Student: The target is a GST N-terminal domain-containing protein from Gammaproteobacteria.

Target sequence: MQSNTDEVSRTPEEQAEVDRQCRSLALYEYESCPFCRRVLHEIERLSLNIELRNTREDSSARDELLEGGGRTMVPCLRITQETGATHWMYESADIVAWLRQQFA

Starting minibinder: SDELARRFLRRLRDMSDEELERALDSYSPEELINITIYAFAEEIGKAADEDVEMLDSMSPEEVERMVREMKSYLRWVRDELRRR

Co-folded model of the target and the binder:
Amino acid sequence: MQSNTDEVSRTPEEQAEVDRQCRSLALYEYESCPFCRRVLHEIERLSLNIELRNTREDSSARDELLEGGGRTMVPCLRITQETGATHWMYESADIVAWLRQQFA
Amino acid sequence: SDELARRFLRRLRDMSDEELERALDSYSPEELINITIYAFAEEIGKAADEDVEMLDSMSPEEVERMVREMKSYLRWVRDELRRR
């Protein structure tokens, strides 16, 4: 039984559009990080299918984060724009606010 | 040694937004780290990677960022406790 009372649901057509938008996103994280836990919970609440890049289990994920974002800190949301440019958003509060604005 | 964190967590669910902000603003970075570690362990049953000794190697800007992150996490914990 579900204990989260605020989970977002969508029609299949709406969810397909959200899934398309989420293909431009990746979350760099690891499980033992409290700040990542908050973001992961929000992703679940918003019913988002975002690629997870575990920086502790996958050294290429950590290398990507350092090279692209400039820091190995997590959580970090990679946002790939239509131009091909990437934005690397750090800080869990900012990530949660951005996700809510885009997908709530 | 965990007594501050236990006391904070027992009150947390019932704090208003104003009470919560006053409490969060009253703690040192070291105290916030200890509270966050304890809250994470209680919430998910696993040790957090955060450590008080990290403060020794951090710039003031890095400490400020981490303080913001910990406060944001603890606000989220309160909201989660209320949903349960």

Tutor: All structures and outcomes here are computed rather than measured, with each effect resting on a model's assessment of the predicted interface.

Student: The first trial is F40M. In binder helix 3, F40 rests against target S32, C33, P34 and R37. What does the swap do to affinity?

Tutor: It reduces predicted affinity. The variant has no reliable placement on the target, perhaps because flexible methionine cannot replace the ring's broad face.

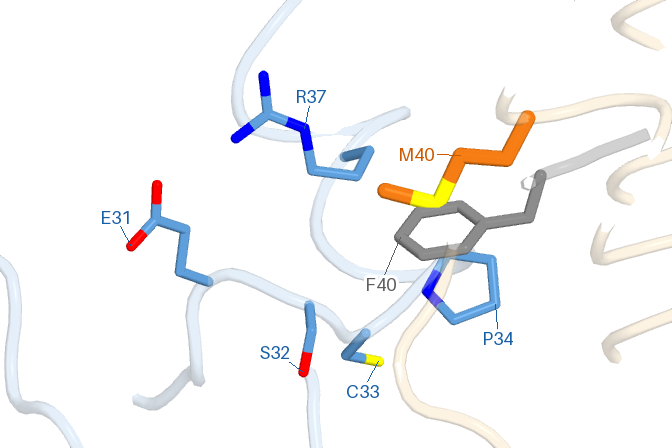
F40M, with the old side chain gray, the new one orange, and target E31, S32, C33, P34 and R37 blue. In every panel, a dashed line is a polar contact in that particular model; only those that persist from model to model count as bonds in the text.

Student: M70, in binder helix 5, touches target F35. How does M70Y rank against the parent sequence?

Tutor: The parent sequence is predicted to bind far more strongly. No convincing complex emerges, and tyrosine may be too bulky or rigid here.

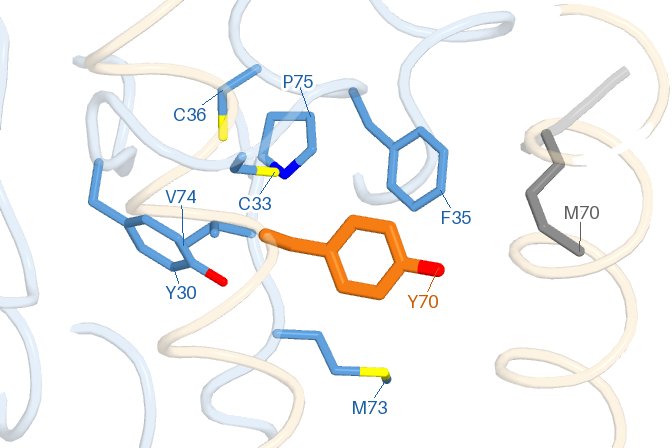
M70Y laid onto the earlier pose, near target Y30, F35, M73 and P75.

Student: Binder loop residue D49 hydrogen-bonds to target S32 and forms a salt bridge with target R56. Does D49E hold on as well?

Tutor: Yes, about as well in the prediction. Glutamate keeps both interactions, so the loop seems to accommodate its length. The swap is not kept.

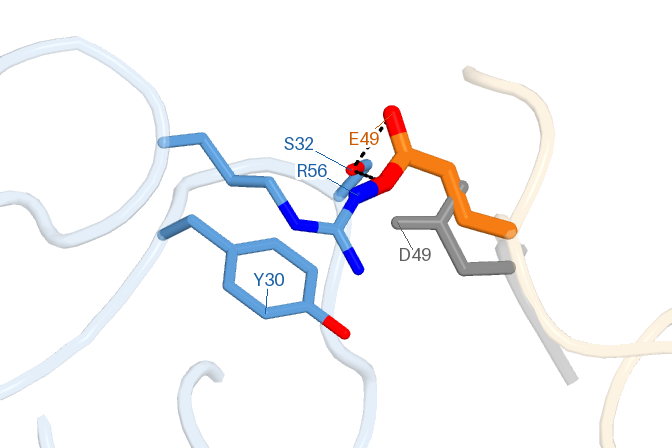
D49E beside target Y30, S32 and R56.

Student: Its neighbor A48 lies against target P34. How does A48D affect affinity?

Tutor: Computed affinity hardly moves, and alanine stays. Aspartate only grazes target S32, while binder K46 loses its salt bridge to target E31 and binder D49 its hydrogen bond to target S32. Those links may contribute little.

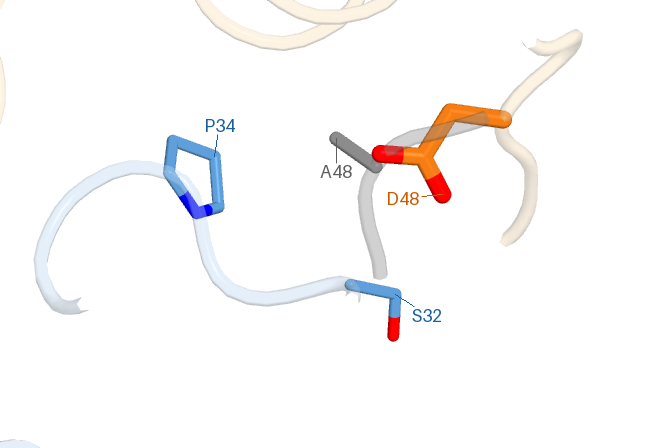
A48D beside target S32 and P34.

Student: D49H replaces the aspartate paired with target S32 and R56. Which binds more strongly, variant or parent sequence?

Tutor: Neither; they are predicted to be about equivalent, so D49 remains. Histidine makes no lasting target contact, and binder K46 and A48 lose contacts too, again suggesting these loop interactions are dispensable.

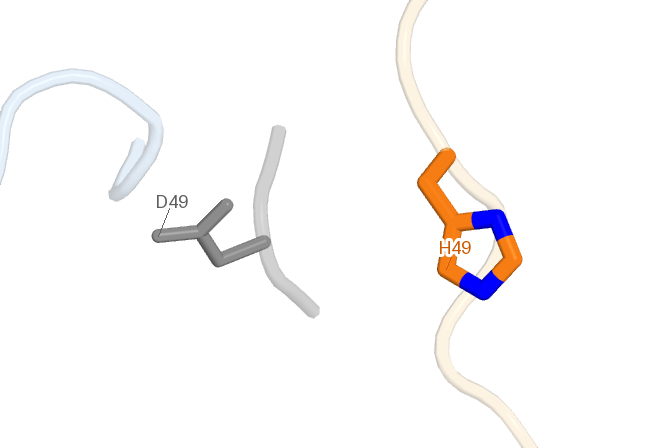
D49H, with the old binder laid onto the new pose and no target residue near enough to draw.

Student: In binder helix 5, E69 touches target F35 and E91 and hydrogen-bonds to target S92's backbone and side chain. Does E69H hold on as well?

Tutor: No, its predicted hold is far weaker, with no dependable bound arrangement. Histidine probably cannot reproduce the carboxylate's hydrogen bonds.

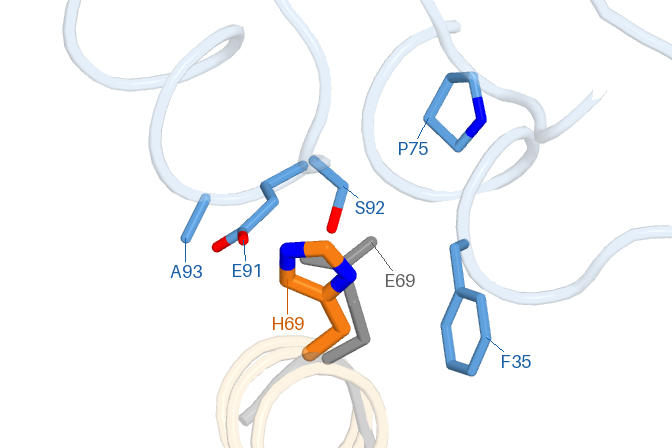
E69H laid onto the earlier pose, near target F35, E91 and S92.

Student: Back at binder D49, beside target S32 and R56, what does D49Q do to affinity?

Tutor: It lowers predicted affinity and leaves the binder's placement uncertain. Losing the charge is an inadequate explanation, since histidine is tolerated, and the contacts offer no other.

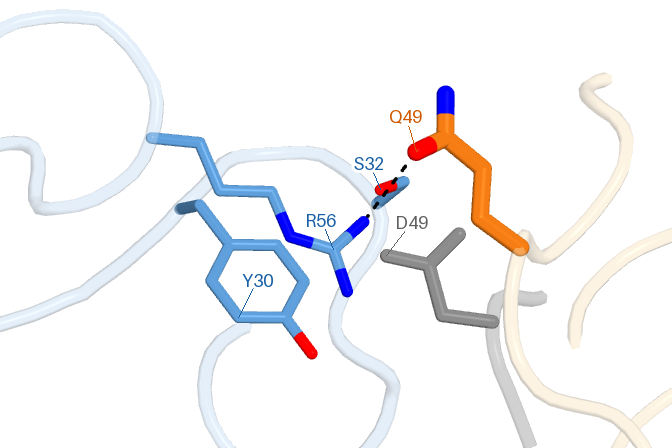
D49Q beside target Y30, S32 and R56.

Student: I44, in binder helix 3, leans on target R37. Where does I44T rank?

Tutor: The variant is predicted to bind more strongly and becomes the parent sequence. Threonine still touches R37, and binder M66 now reaches target F35. A smaller, polar side chain may suit the charged arginine better.

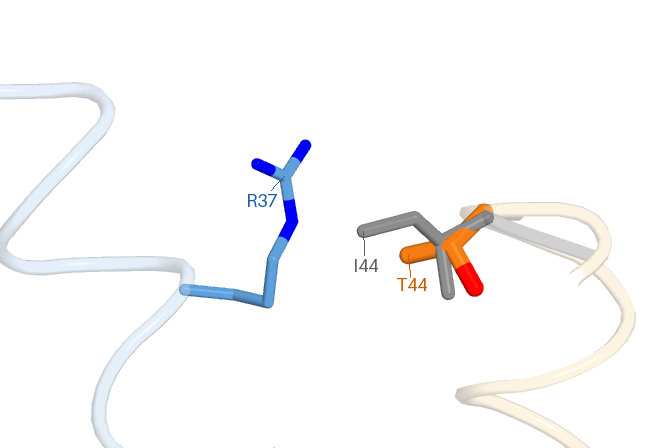
I44T beside target R37.

Student: E69D shortens the binder side chain that meets target F35, E91 and S92. Is the hold as good?

Tutor: No, it is modelled as weaker. Aspartate keeps the F35 contact and S92 hydrogen bonds but no longer nestles against E91 and S92, and it sits near E91's negative charge. Binder T44 also leaves target R37. Glutamate's reach seems to matter.

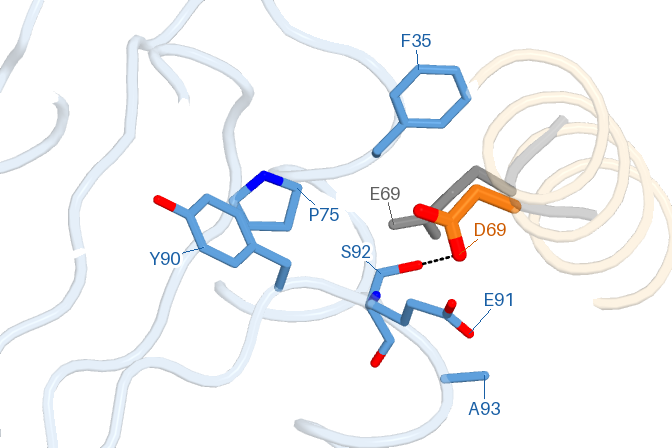
E69D beside target F35, E91 and S92.

Student: W76, in binder helix 5, lies against target R38 and H41. What happens to affinity with W76L?

Tutor: Predicted affinity falls sharply, and no trustworthy pose is found. Leucine probably cannot cover arginine and histidine as the large, flat indole ring does.

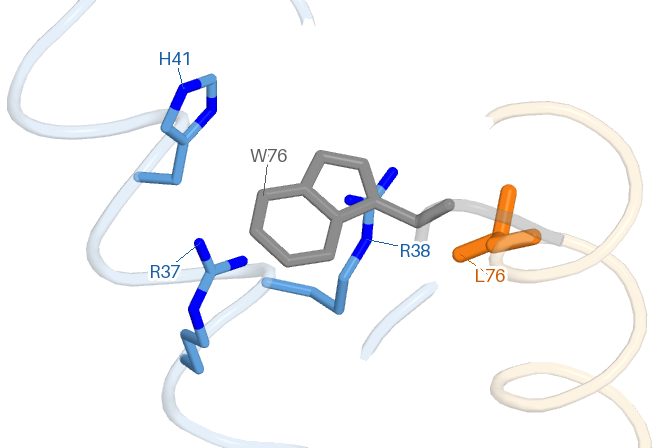
W76L beside target R37, R38 and H41.

Student: On the same binder helix, R65 touches target M73 and forms a salt bridge with target E91. How does R65E compare with the parent sequence?

Tutor: It appears far stronger in the prediction and is carried forward alongside I44T. Glutamate pairs with target R71 and still touches M73, while binder S72 gains a hydrogen bond to target S92. These gains apparently outweigh having E91's like charge nearby.

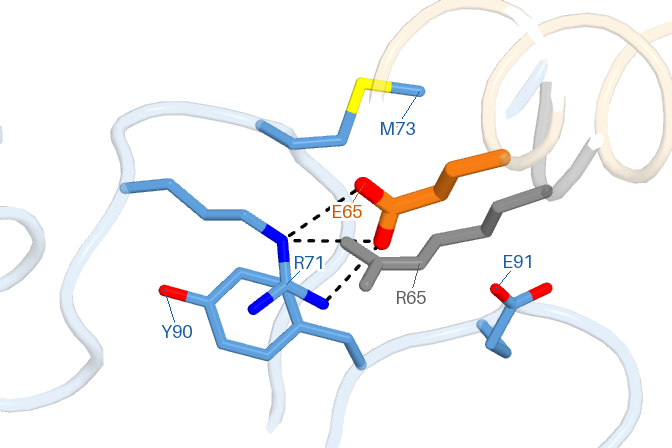
R65E beside target R71, M73, Y90 and E91.

Student: T44I puts isoleucine back where threonine touches target R37. Does that hold on as well?

Tutor: No, it is predicted to hold far less well. Isoleucine still meets R37, but binder Y73 trades that arginine for target F35, and binder S72 loses its bond to target S92. Threonine wins in both backgrounds, perhaps by letting helix 5 settle better.

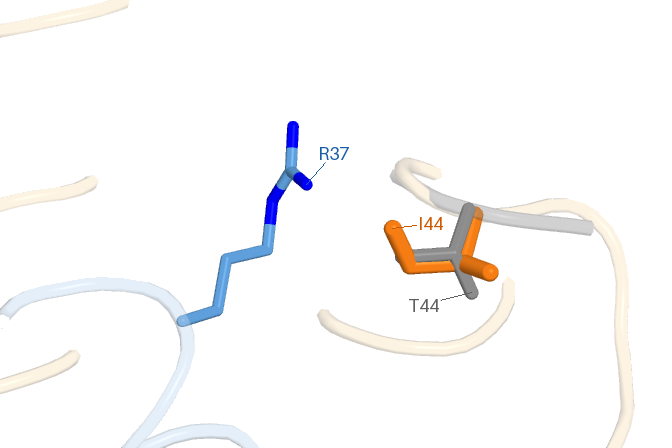
T44I beside target R37.

Student: R68, in binder helix 5, forms a salt bridge with target E91. What does R68V do to affinity?

Tutor: It greatly reduces computed affinity. Valine finds no stable partner on the target. The arginine probably helps offset the negative charge gathered where binder E65 and E69 approach target E91.

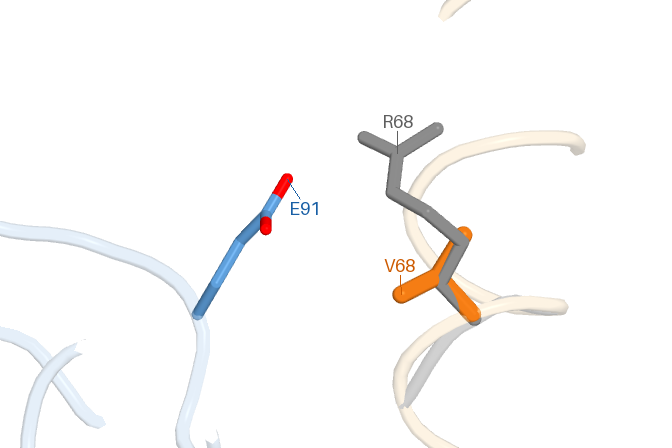
R68V beside target E91.

Student: Binder E69 now touches target F35, M73 and the like-charged E91, and bonds to target S92. Which is stronger, E69K or the parent sequence?

Tutor: The parent sequence, by a wide predicted margin. Lysine keeps only the F35 and M73 contacts, and binder S72 loses its hydrogen bond to target R38. Accepting hydrogen bonds from S92 likely matters more than relieving repulsion.

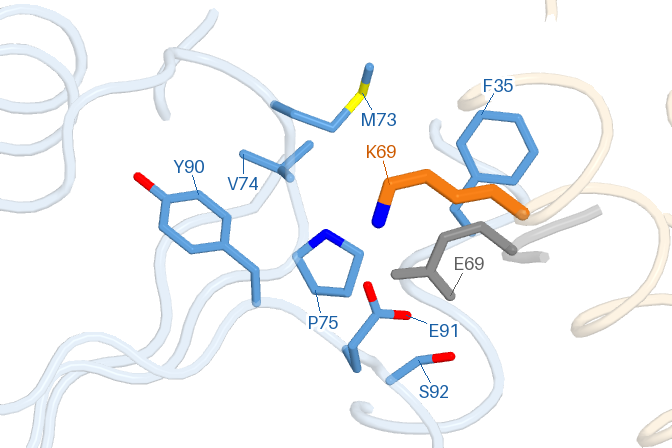
E69K beside target F35, M73, E91 and S92.

Student: Binder loop residue E50 hydrogen-bonds to target Y30 and touches target P34. Does E50L hold on as well?

Tutor: Yes, and even better by prediction, so it joins the parent sequence. Leucine lies against target P34 and F35. That nonpolar contact seems to outweigh losing both the Y30 bond and a hydrogen bond from binder D49 to target S32.

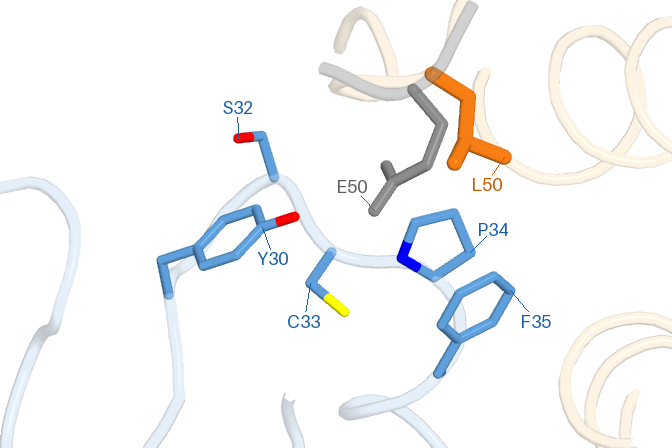
E50L beside target Y30, P34 and F35.

Student: With binder T44 resting on target R37, how does T44W change affinity?

Tutor: Expected affinity drops. Tryptophan touches target M1 and R37, but binder E43 loses its salt bridge to R37, binder K46 nears that positive charge, and binder L50 and M66 leave target F35. The bulk probably disturbs the fit.

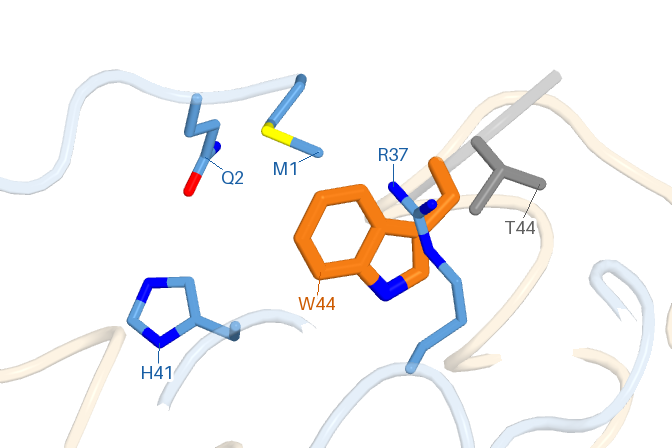
T44W beside target M1, Q2, R37 and H41.

Student: E43Y replaces that helix 3 glutamate, which pairs with target R37. How does it rank?

Tutor: The parent sequence binds far more strongly in the model. Tyrosine touches only target M1, and binder T44 loses R37 as well. The salt bridge likely anchors this part of the helix.

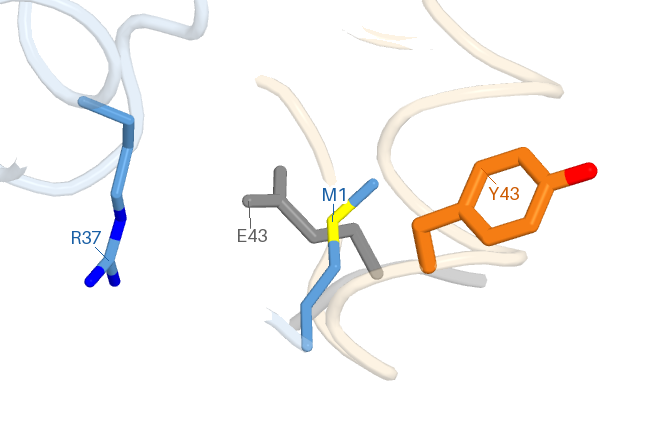
E43Y beside target M1 and R37.

Student: R83, at the end of binder helix 5, just brushes target S3, N4 and T5. Does R83A keep the same hold?

Tutor: Yes, the predicted hold is about the same, and the swap is not adopted. Alanine has no persistent target contact, and binder E69 slips off target M73. Both losses seem to cost little.

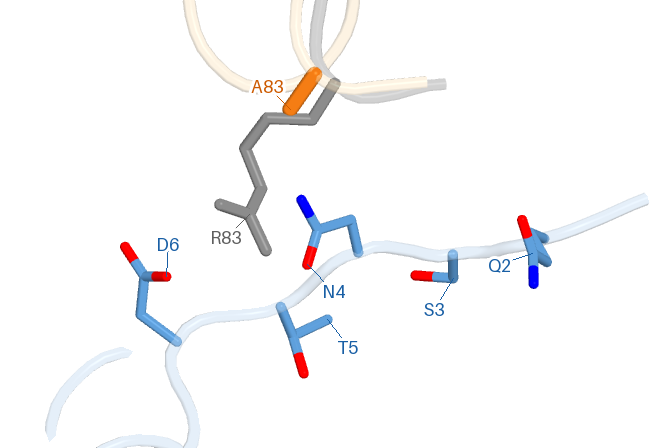
R83A beside target S3, N4, T5 and D6.

Student: Binder M70 still sits against target F35. What does M70F do to affinity?

Tutor: It cuts predicted affinity steeply. Phenylalanine also touches F35, but binder L50 loses its contact there. With tyrosine also faring badly, this spot seems to favor a flexible chain over a ring.

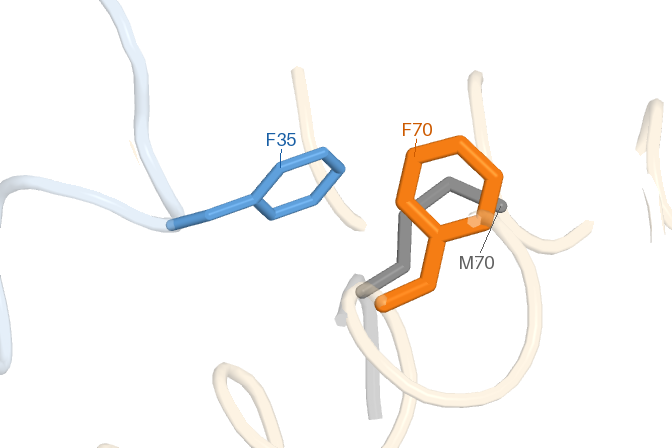
M70F beside target F35.

Student: Which design is best overall?

Tutor: The one carrying I44T+E50L+R65E. It is predicted to bind far better than the start, with a confidently modelled interface.

Final sequence: SDELARRFLRRLRDMSDEELERALDSYSPEELINITIYAFAEETGKAADLDVEMLDSMSPEEVEEMVREMKSYLRWVRDELRRR

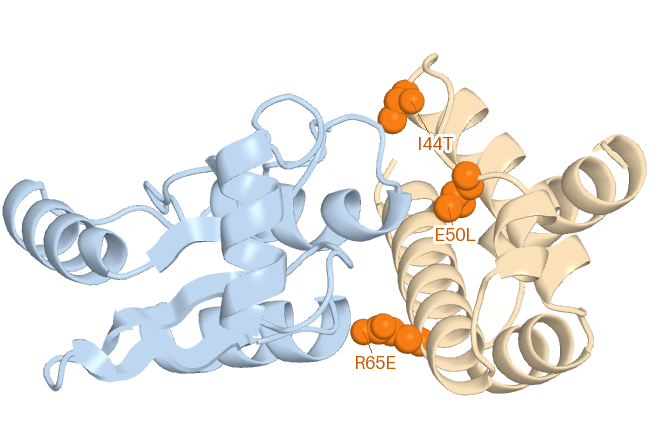
The final complex, with the target pale blue, the binder pale orange and the side chains of I44T+E50L+R65E as orange spheres.

Student: What does this target want from a binder?

Tutor: The predictions favor nonpolar cover over target P34 and F35, supplied by an aromatic ring at binder position 40, leucine at 50 and flexible methionine at 70. Beside target R37, they favor binder E43 for a salt bridge and small, polar T44, with the broad ring of binder W76 across target R37, R38 and H41.

Along binder helix 5, they favor matched polar partners: E65 for target R71, R68 for target E91, and a full-length glutamate at 69 to hydrogen-bond with target S92.

They disfavor the aromatic rings tried at binder position 70, larger hydrophobic residues at 44, removing the rings at 40 or 76, breaking the salt bridges at 43 or 68, and every replacement tried at 69. Binder positions 48, 49 and 83 look more forgiving, apart from glutamine at 49.